# Fitting a minibinder to an HxlR-family regulator

The surface this binder covers is mostly helical, a patch of leucines, valines and other nonpolar residues bordered by charged side chains. It belongs to an HxlR-family transcriptional regulator from Microbacteriaceae, and the 72-residue minibinder meets it with its second and third helices.

Target sequence: MTITDASARRPATPADLSDTAAGFDACDAPPACDVENSEARIVRDLLSRVGDKWSLLVIRMLHEHAMRFTELHRSIDGISHRMLTQTLRNLERDGLVSRTSYPEIPPRVEYAATDLGRSLALPVLGLVEWASANHASITSARDAFDAARD

Starting binder, the first lead: DEIKELKKKAQKLMKKVKGDLFYVIGFVFDAIVALMKEDDDDDDDDEEKKEEKRERIRRLLKRILEILEKLQ

This is the structural model for those sequences.
Amino acid sequence: MTITDASARRPATPADLSDTAAGFDACDAPPACDVENSEARIVRDLLSRVGDKWSLLVIRMLHEHAMRFTELHRSIDGISHRMLTQTLRNLERDGLVSRTSYPEIPPRVEYAATDLGRSLALPVLGLVEWASANHASITSARDAFDAARD
Amino acid sequence: DEIKELKKKAQKLMKKVKGDLFYVIGFVFDAIVALMKEDDDDDDDDEEKKEEKRERIRRLLKRILEILEKLQ
Repeated sequence: MTITDASARRPATPADLSDTAAGFDACDAPPACDVENSEARIVRDLLSRVGDKWSLLVIRMLHEHAMRFTELHRSIDGISHRMLTQTLRNLERDGLVSRTSYPEIPPRVEYAATDLGRSLALPVLGLVEWASANHASITSARDAFDAARD
Repeated sequence: DEIKELKKKAQKLMKKVKGDLFYVIGFVFDAIVALMKEDDDDDDDDEEKKEEKRERIRRLLKRILEILEKLQ
């Protein structure tokens, strides 16, 4: 990863002998220097979960009881092993699903929805309500667009 | 009592929802039902707080019912 603006990632103003890059390197040189504040990242991630079919389906399957990976995979038609793995990792990272490893040989691993994960239902309800309230307007716009393309 | 009737009505309308929308609305409905089960098992002594939870559940059920009726 080249530091495209870093040989001086910061403006090399004449005020300070251009040591701005040194202060940047004190960040332990992570290449991602466009990190948003934590609130903005959480908002972006939440919007992604609300629009992600697999994420909502996984949380739904887990609402009653904890399940193992294989049980979840069987319960969700059409999800690949890779997609379920990635979905669970994302949900666990966001605190929407918990992963518990029981000390057996081999270890038994189960997933469960958290209270935070279930609370996502409120924003989803709001979005569905918006879509329902605007359904006629959206349908009219689609019809006009489609008719103009004929 | 009213809450149980609202739940039954929503369940009936849910059976008519098709496709991917069933999964989204089902996710919302199942979350509301989980709140109802949690309230039943809560040994909270505060009757006013318990009534607030029931009123919240009732409003959520009415909101999802309005959507379900429009989707018919």

All structures and outcomes here come from computation, not experiment.

## D30F + R56E + R63Q

Will D30F + R56E + R63Q let the binder engage the target more strongly?

Prediction: No, far less strongly, with no reliable bound structure. In the current lead, binder Asp30 and Arg63 form salt bridges with target Arg60 and Glu129, while binder Arg56 grazes target Leu122. Losing both charge pairs may explain the drop.

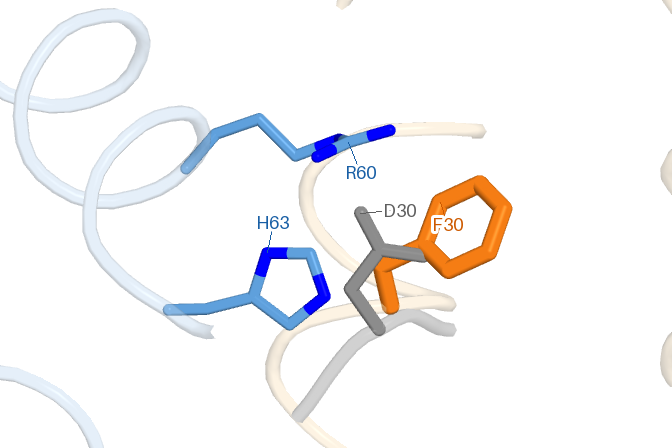
D30F beside target Arg60 and His63, with the old side chain gray, the new one orange and target residues blue. Throughout, dashed lines are the polar contacts of just the one model drawn; the discussion ignores those that don't recur across predictions.

## F27L + R63H

What's the likely effect of F27L + R63H?

Prediction: Likely a large loss in binding. Binder Phe27, on helix 2, nestles among target Leu56, Ile59, Arg60, Leu120, Ala121 and Val124. Leucine may underfill that space, and the shorter, mostly neutral histidine is a poor partner for target Glu129.

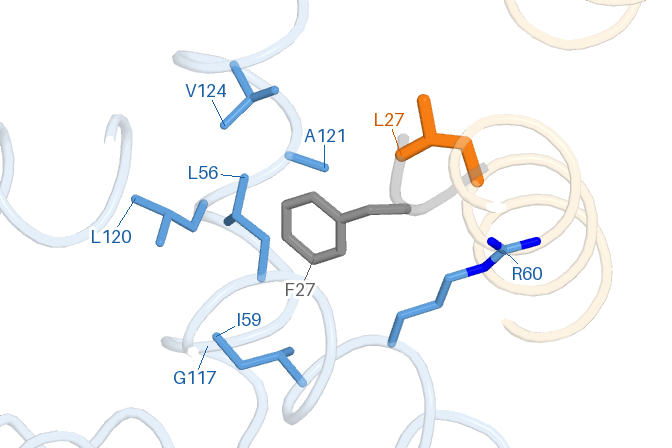
F27L, overlaid on the earlier pose, among target Leu56, Ile59, Leu120 and Ala121.

## V24D + G26E + I67F

Should V24D + G26E + I67F be considered a gain-of-binding variant?

Prediction: No, it loses binding heavily. Binder Val24 skims target Val124 and Val128, an unfriendly setting for aspartate. Glutamate adds bulk where binder Gly26 approaches target Arg60, and phenylalanine may crowd binder Ile67's place against target Val128 and Glu129.

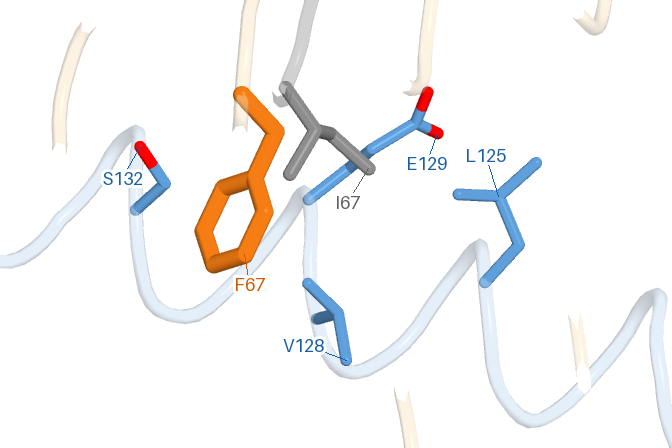
I67F near target Val128 and Glu129.

## L60M + I67M

True or false: with L60M + I67M, the binder no longer binds as well as the current lead.

Prediction: True, it binds less well, and its placement becomes uncertain. On helix 3, binder Leu60 rests on target Leu122 and binder Ile67 on target Val128. Methionine is nonpolar too, so branched shape may matter at one or both positions.

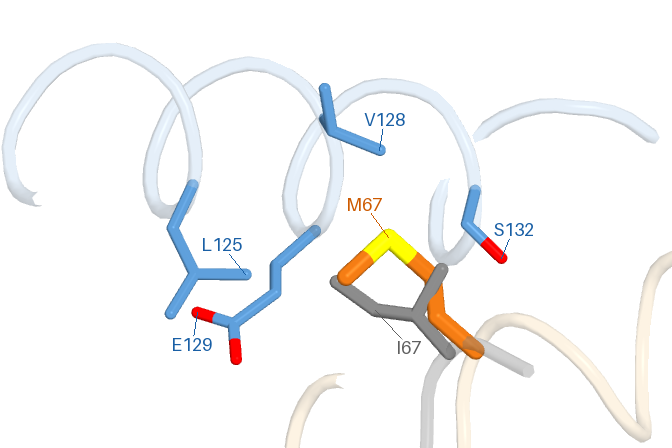
I67M near target Leu125, Val128 and Glu129.

## I25E + R63Q

Gain, loss or no change from I25E + R63Q?

Prediction: A large loss. Binder Ile25 only brushes target Val128, but glutamate puts a charge beside that nonpolar residue. Glutamine also cannot reproduce binder Arg63's salt bridge to target Glu129.

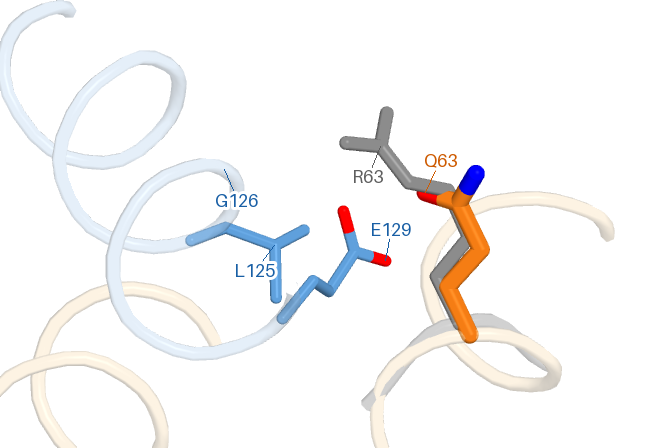
R63Q, overlaid on the earlier pose, near target Leu125 and Glu129.

## D20E + L60R + I64V

Will D20E + L60R + I64V strengthen the binder's hold?

Prediction: No, the hold is far weaker. D20E keeps the charge that pairs with target Lys53, and I64V trims a marginal contact with target Leu125. L60R is the likeliest cause, since it sets a charge against nonpolar target Leu122.

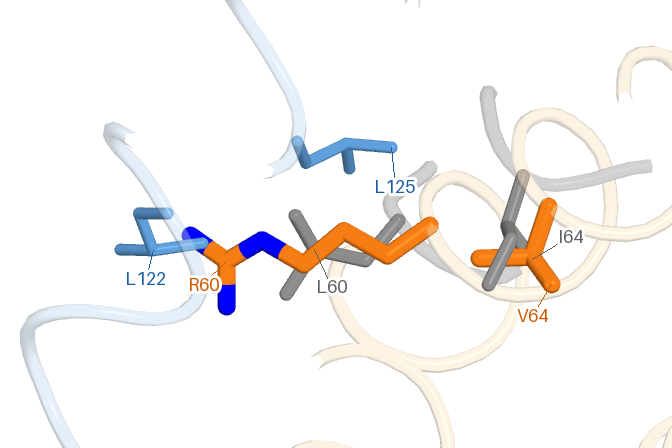
L60R and I64V beside target Leu122 and Leu125.

## F22E + V28L + R63F

What is F22E + V28L + R63F likely to do?

Prediction: Likely a steep fall in binding. The substitutions remove binder Phe22's ring from target Arg60, reshape binder Val28 against target Val124 and Leu125, and take away binder Arg63's charge. Their effects cannot be separated.

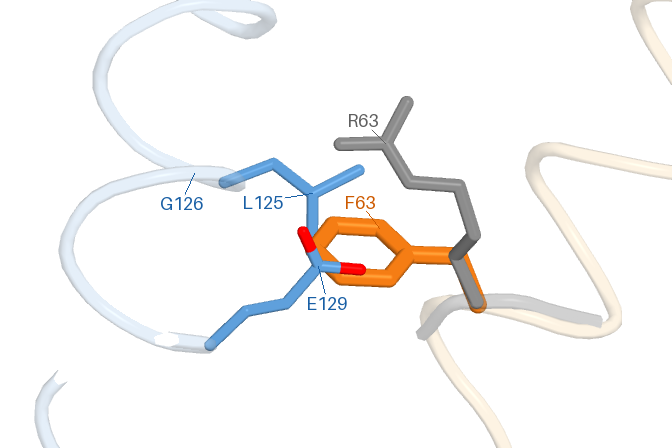
R63F, overlaid on the earlier pose, near target Leu125 and Glu129.

## D20E + Y23N + D30F

Does D20E + Y23N + D30F count as a gain-of-binding variant?

Prediction: Yes, it gains binding and becomes the current lead. Binder Asn23 keeps tyrosine's contact with target Leu57 and adds a hydrogen bond to the backbone of target Lys53. Binder Glu20 and Phe30 lie against target Lys53 and Arg60, respectively, without the former salt bridges. Those pairs therefore seem dispensable here, though no single substitution can take the credit.

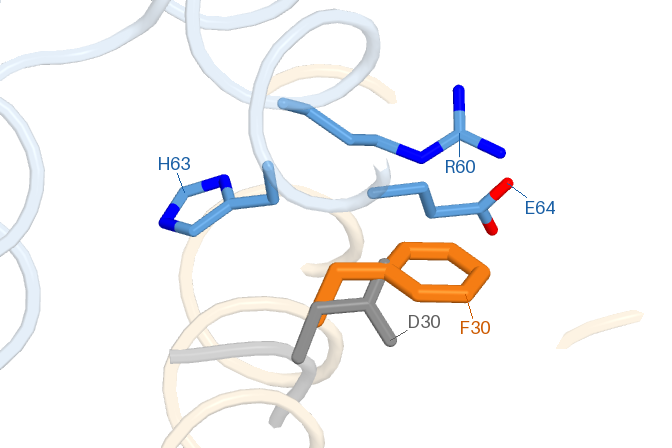
D30F beside target Arg60, His63 and Glu64.

## N23F + F27S + R56I

True or false: N23F + F27S + R56I leaves the binder weaker than the current lead.

Prediction: True, much weaker, with no dependable pose. Phenylalanine cannot make binder Asn23's side-chain hydrogen bond, and serine probably leaves a cavity where binder Phe27 sat. R56I alters only a glancing contact with target Leu122.

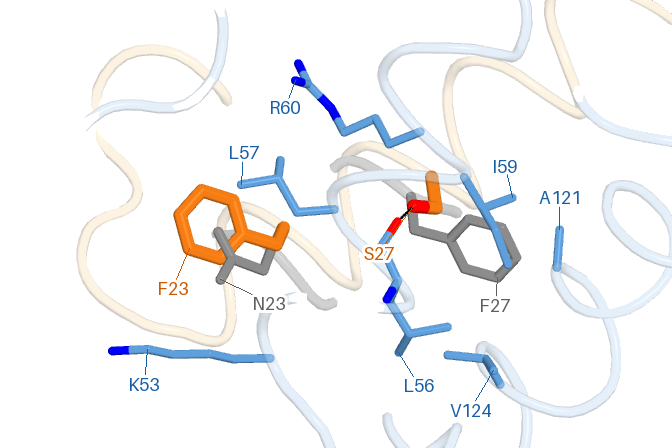
F27S and N23F near target Lys53, Leu56, Leu57 and Ile59.

## F30D + K49R + E66K

Does F30D + K49R + E66K bring gain, loss or no change?

Prediction: No real change, so the current lead stays. Binder Asp30 restores the salt bridge to target Arg60 and contacts target His63, including through a backbone hydrogen bond. Binder positions 49 and 66 make no lasting target contact before or after. Arginine can partner either an acid or a ring, which may explain the tie.

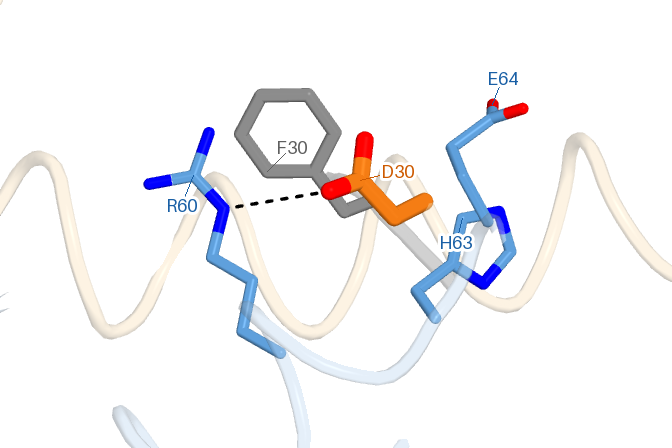
F30D beside target Arg60 and His63.

## F22Y + R63G

Will F22Y + R63G let the binder grip more strongly?

Prediction: No, much less strongly. Tyrosine merely adds a hydroxyl to the ring against target Arg60. Glycine is the greater suspect, because it erases binder Arg63's side chain, which reaches target Leu125 and Glu129, and may loosen helix 3.

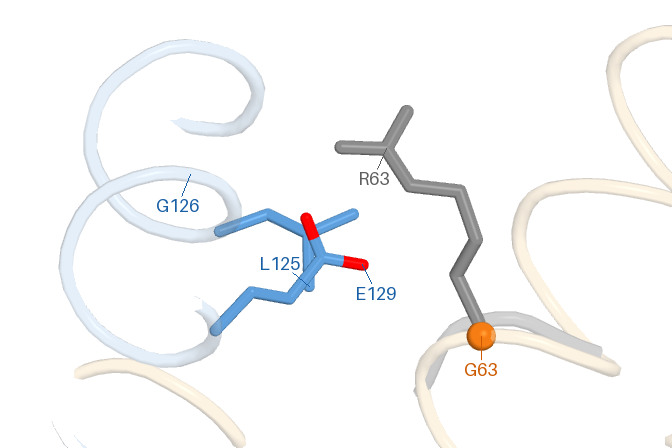
R63G, overlaid on the earlier pose, near target Leu125 and Glu129.

## F27S

What's the likely effect of F27S?

Prediction: Likely a large loss in binding. This substitution alone leaves the design without a credible pose. Small, polar serine presumably cannot fill the hollow lined by target Leu56, Ile59, Leu120 and Ala121.

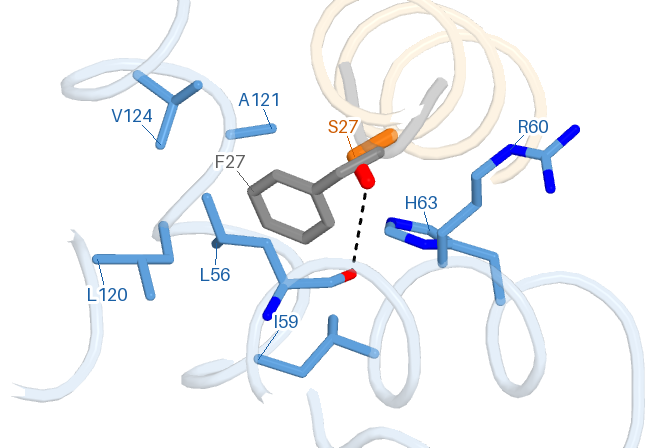
F27S among target Leu56, Ile59, Leu120 and Ala121.

## R63P

Should R63P be considered a gain-of-binding variant?

Prediction: No, it loses binding badly. Proline gives up the salt bridge to target Glu129 and may also distort helix 3. Designs with glutamine, histidine, phenylalanine or glycine here also fare badly, which points to the missing arginine, although those all carry other substitutions.

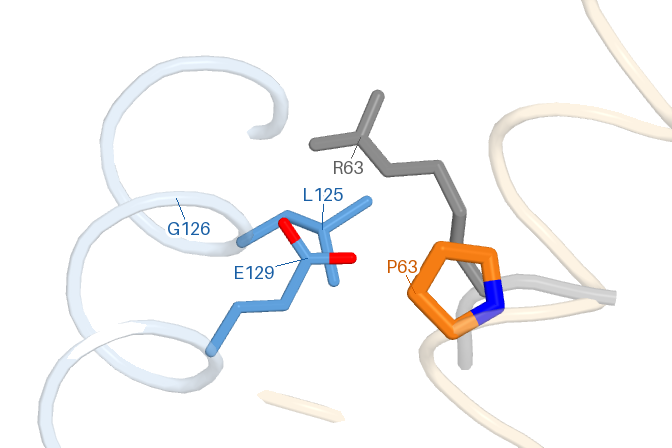
R63P, overlaid on the earlier pose, near target Leu125 and Glu129.

## A34H

True or false: with A34H, the binder falls short of the current lead.

Prediction: False; it binds better and becomes the current lead. Binder Ala34, on helix 2, hardly reaches target His63 and Arg118. The longer histidine lies against target Arg118 and hydrogen-bonds to it, apparently outweighing the loss of binder Phe27's contact with target Arg60.

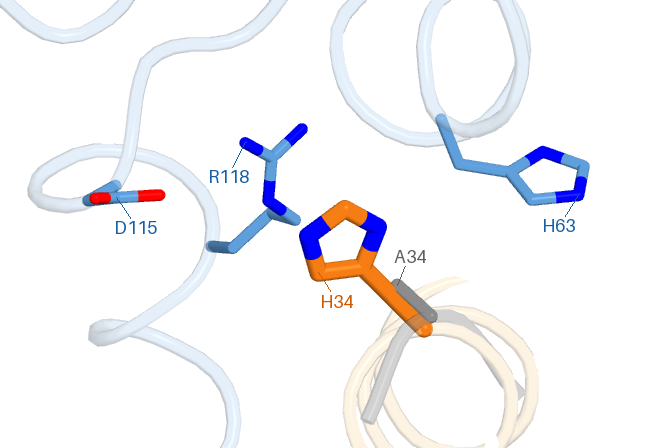
A34H near target His63, Asp115 and Arg118.

## F22G + V28I

Gain, loss or no change from F22G + V28I?

Prediction: Gain, and this design takes over as the current lead. Binder Gly22 replaces the ring's contact with target Arg60 with a backbone hydrogen bond to it. Binder Ile28 touches target Val124 and Leu125 as valine did, perhaps more snugly with its extra carbon. Either substitution could be responsible.

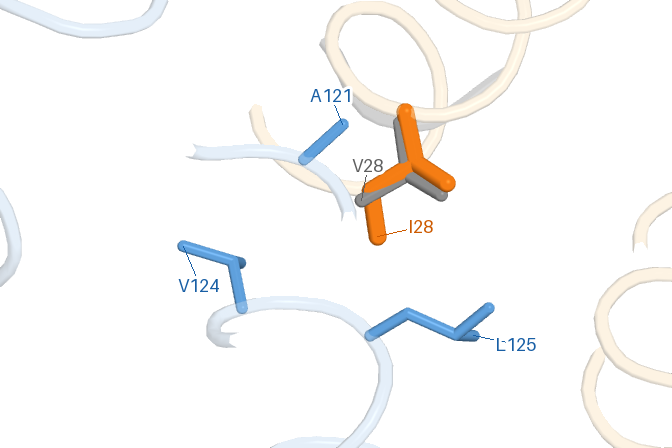
V28I against target Ala121, Val124 and Leu125.

## M14L + K18G + R56E

Will M14L + K18G + R56E let the binder engage more strongly?

Prediction: No, less strongly. Binder positions 14 (helix 1) and 18 (a loop) stay off the target, and binder Glu56 loses arginine's faint touch on target Leu122. Elsewhere, binder Lys7 gains a salt bridge to target Glu64, and binder Val24 and Ile28 reach target Leu56 and Ala121. However, binder Arg63 stops packing against target Leu125 and Glu129, so an indirect shift may be to blame.

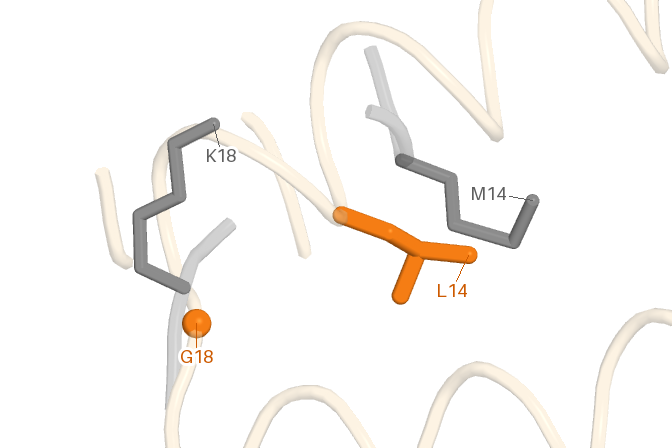
M14L and K18G, with no target residue close enough to draw.

## F27W + L60P + I67N

What is the likely result of F27W + L60P + I67N?

Prediction: Likely a large loss in binding. Tryptophan may overfill binder Phe27's hollow, proline may bend helix 3 beside target Leu122, and asparagine brings a polar group to target Val128. Any of these could explain the lack of a convincing pose.

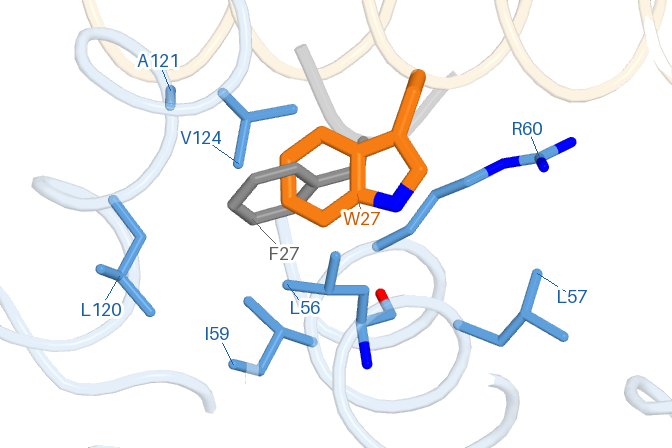
F27W among target Leu56, Ile59, Leu120 and Ala121.

## What this target wants

The best design carries D20E + F22G + Y23N + V28I + D30F + A34H. It has a confidently modelled interface and is predicted to bind far better than the starting design.

Final sequence: DEIKELKKKAQKLMKKVKGELGNVIGFIFFAIVHLMKEDDDDDDDDEEKKEEKRERIRRLLKRILEILEKLQ

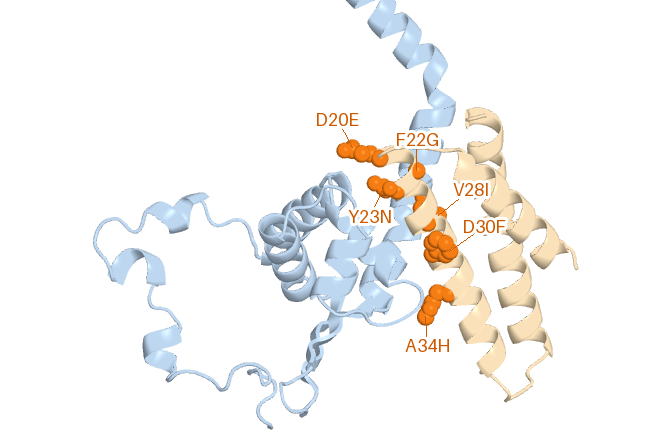
The final complex, with the target pale blue, the binder pale orange and side chains that differ from the start as orange spheres.

The predictions favor a nonpolar center. Binder Phe27 sits among target Leu56, Ile59, Leu120 and Ala121, while branched side chains at binder positions 28, 60 and 67 cover target Val124, Leu125, Leu122 and Val128. Binder Arg63 adds both packing and a salt bridge to target Glu129.

Around that center, they favor binder His34 against target Arg118, the one gain traced to a single substitution. Binder Gly22, bonded to target Arg60, and Asn23, now simply resting on target Leu57, each arrive with other substitutions. Binder position 30 appears to accept phenylalanine or aspartate. Binder Glu38 remains near the like-charged target Asp115, a possible but untested weakness.

The predictions argue against resizing binder Phe27, replacing binder Arg63, putting proline in helix 3, or placing charges against the target's nonpolar patch.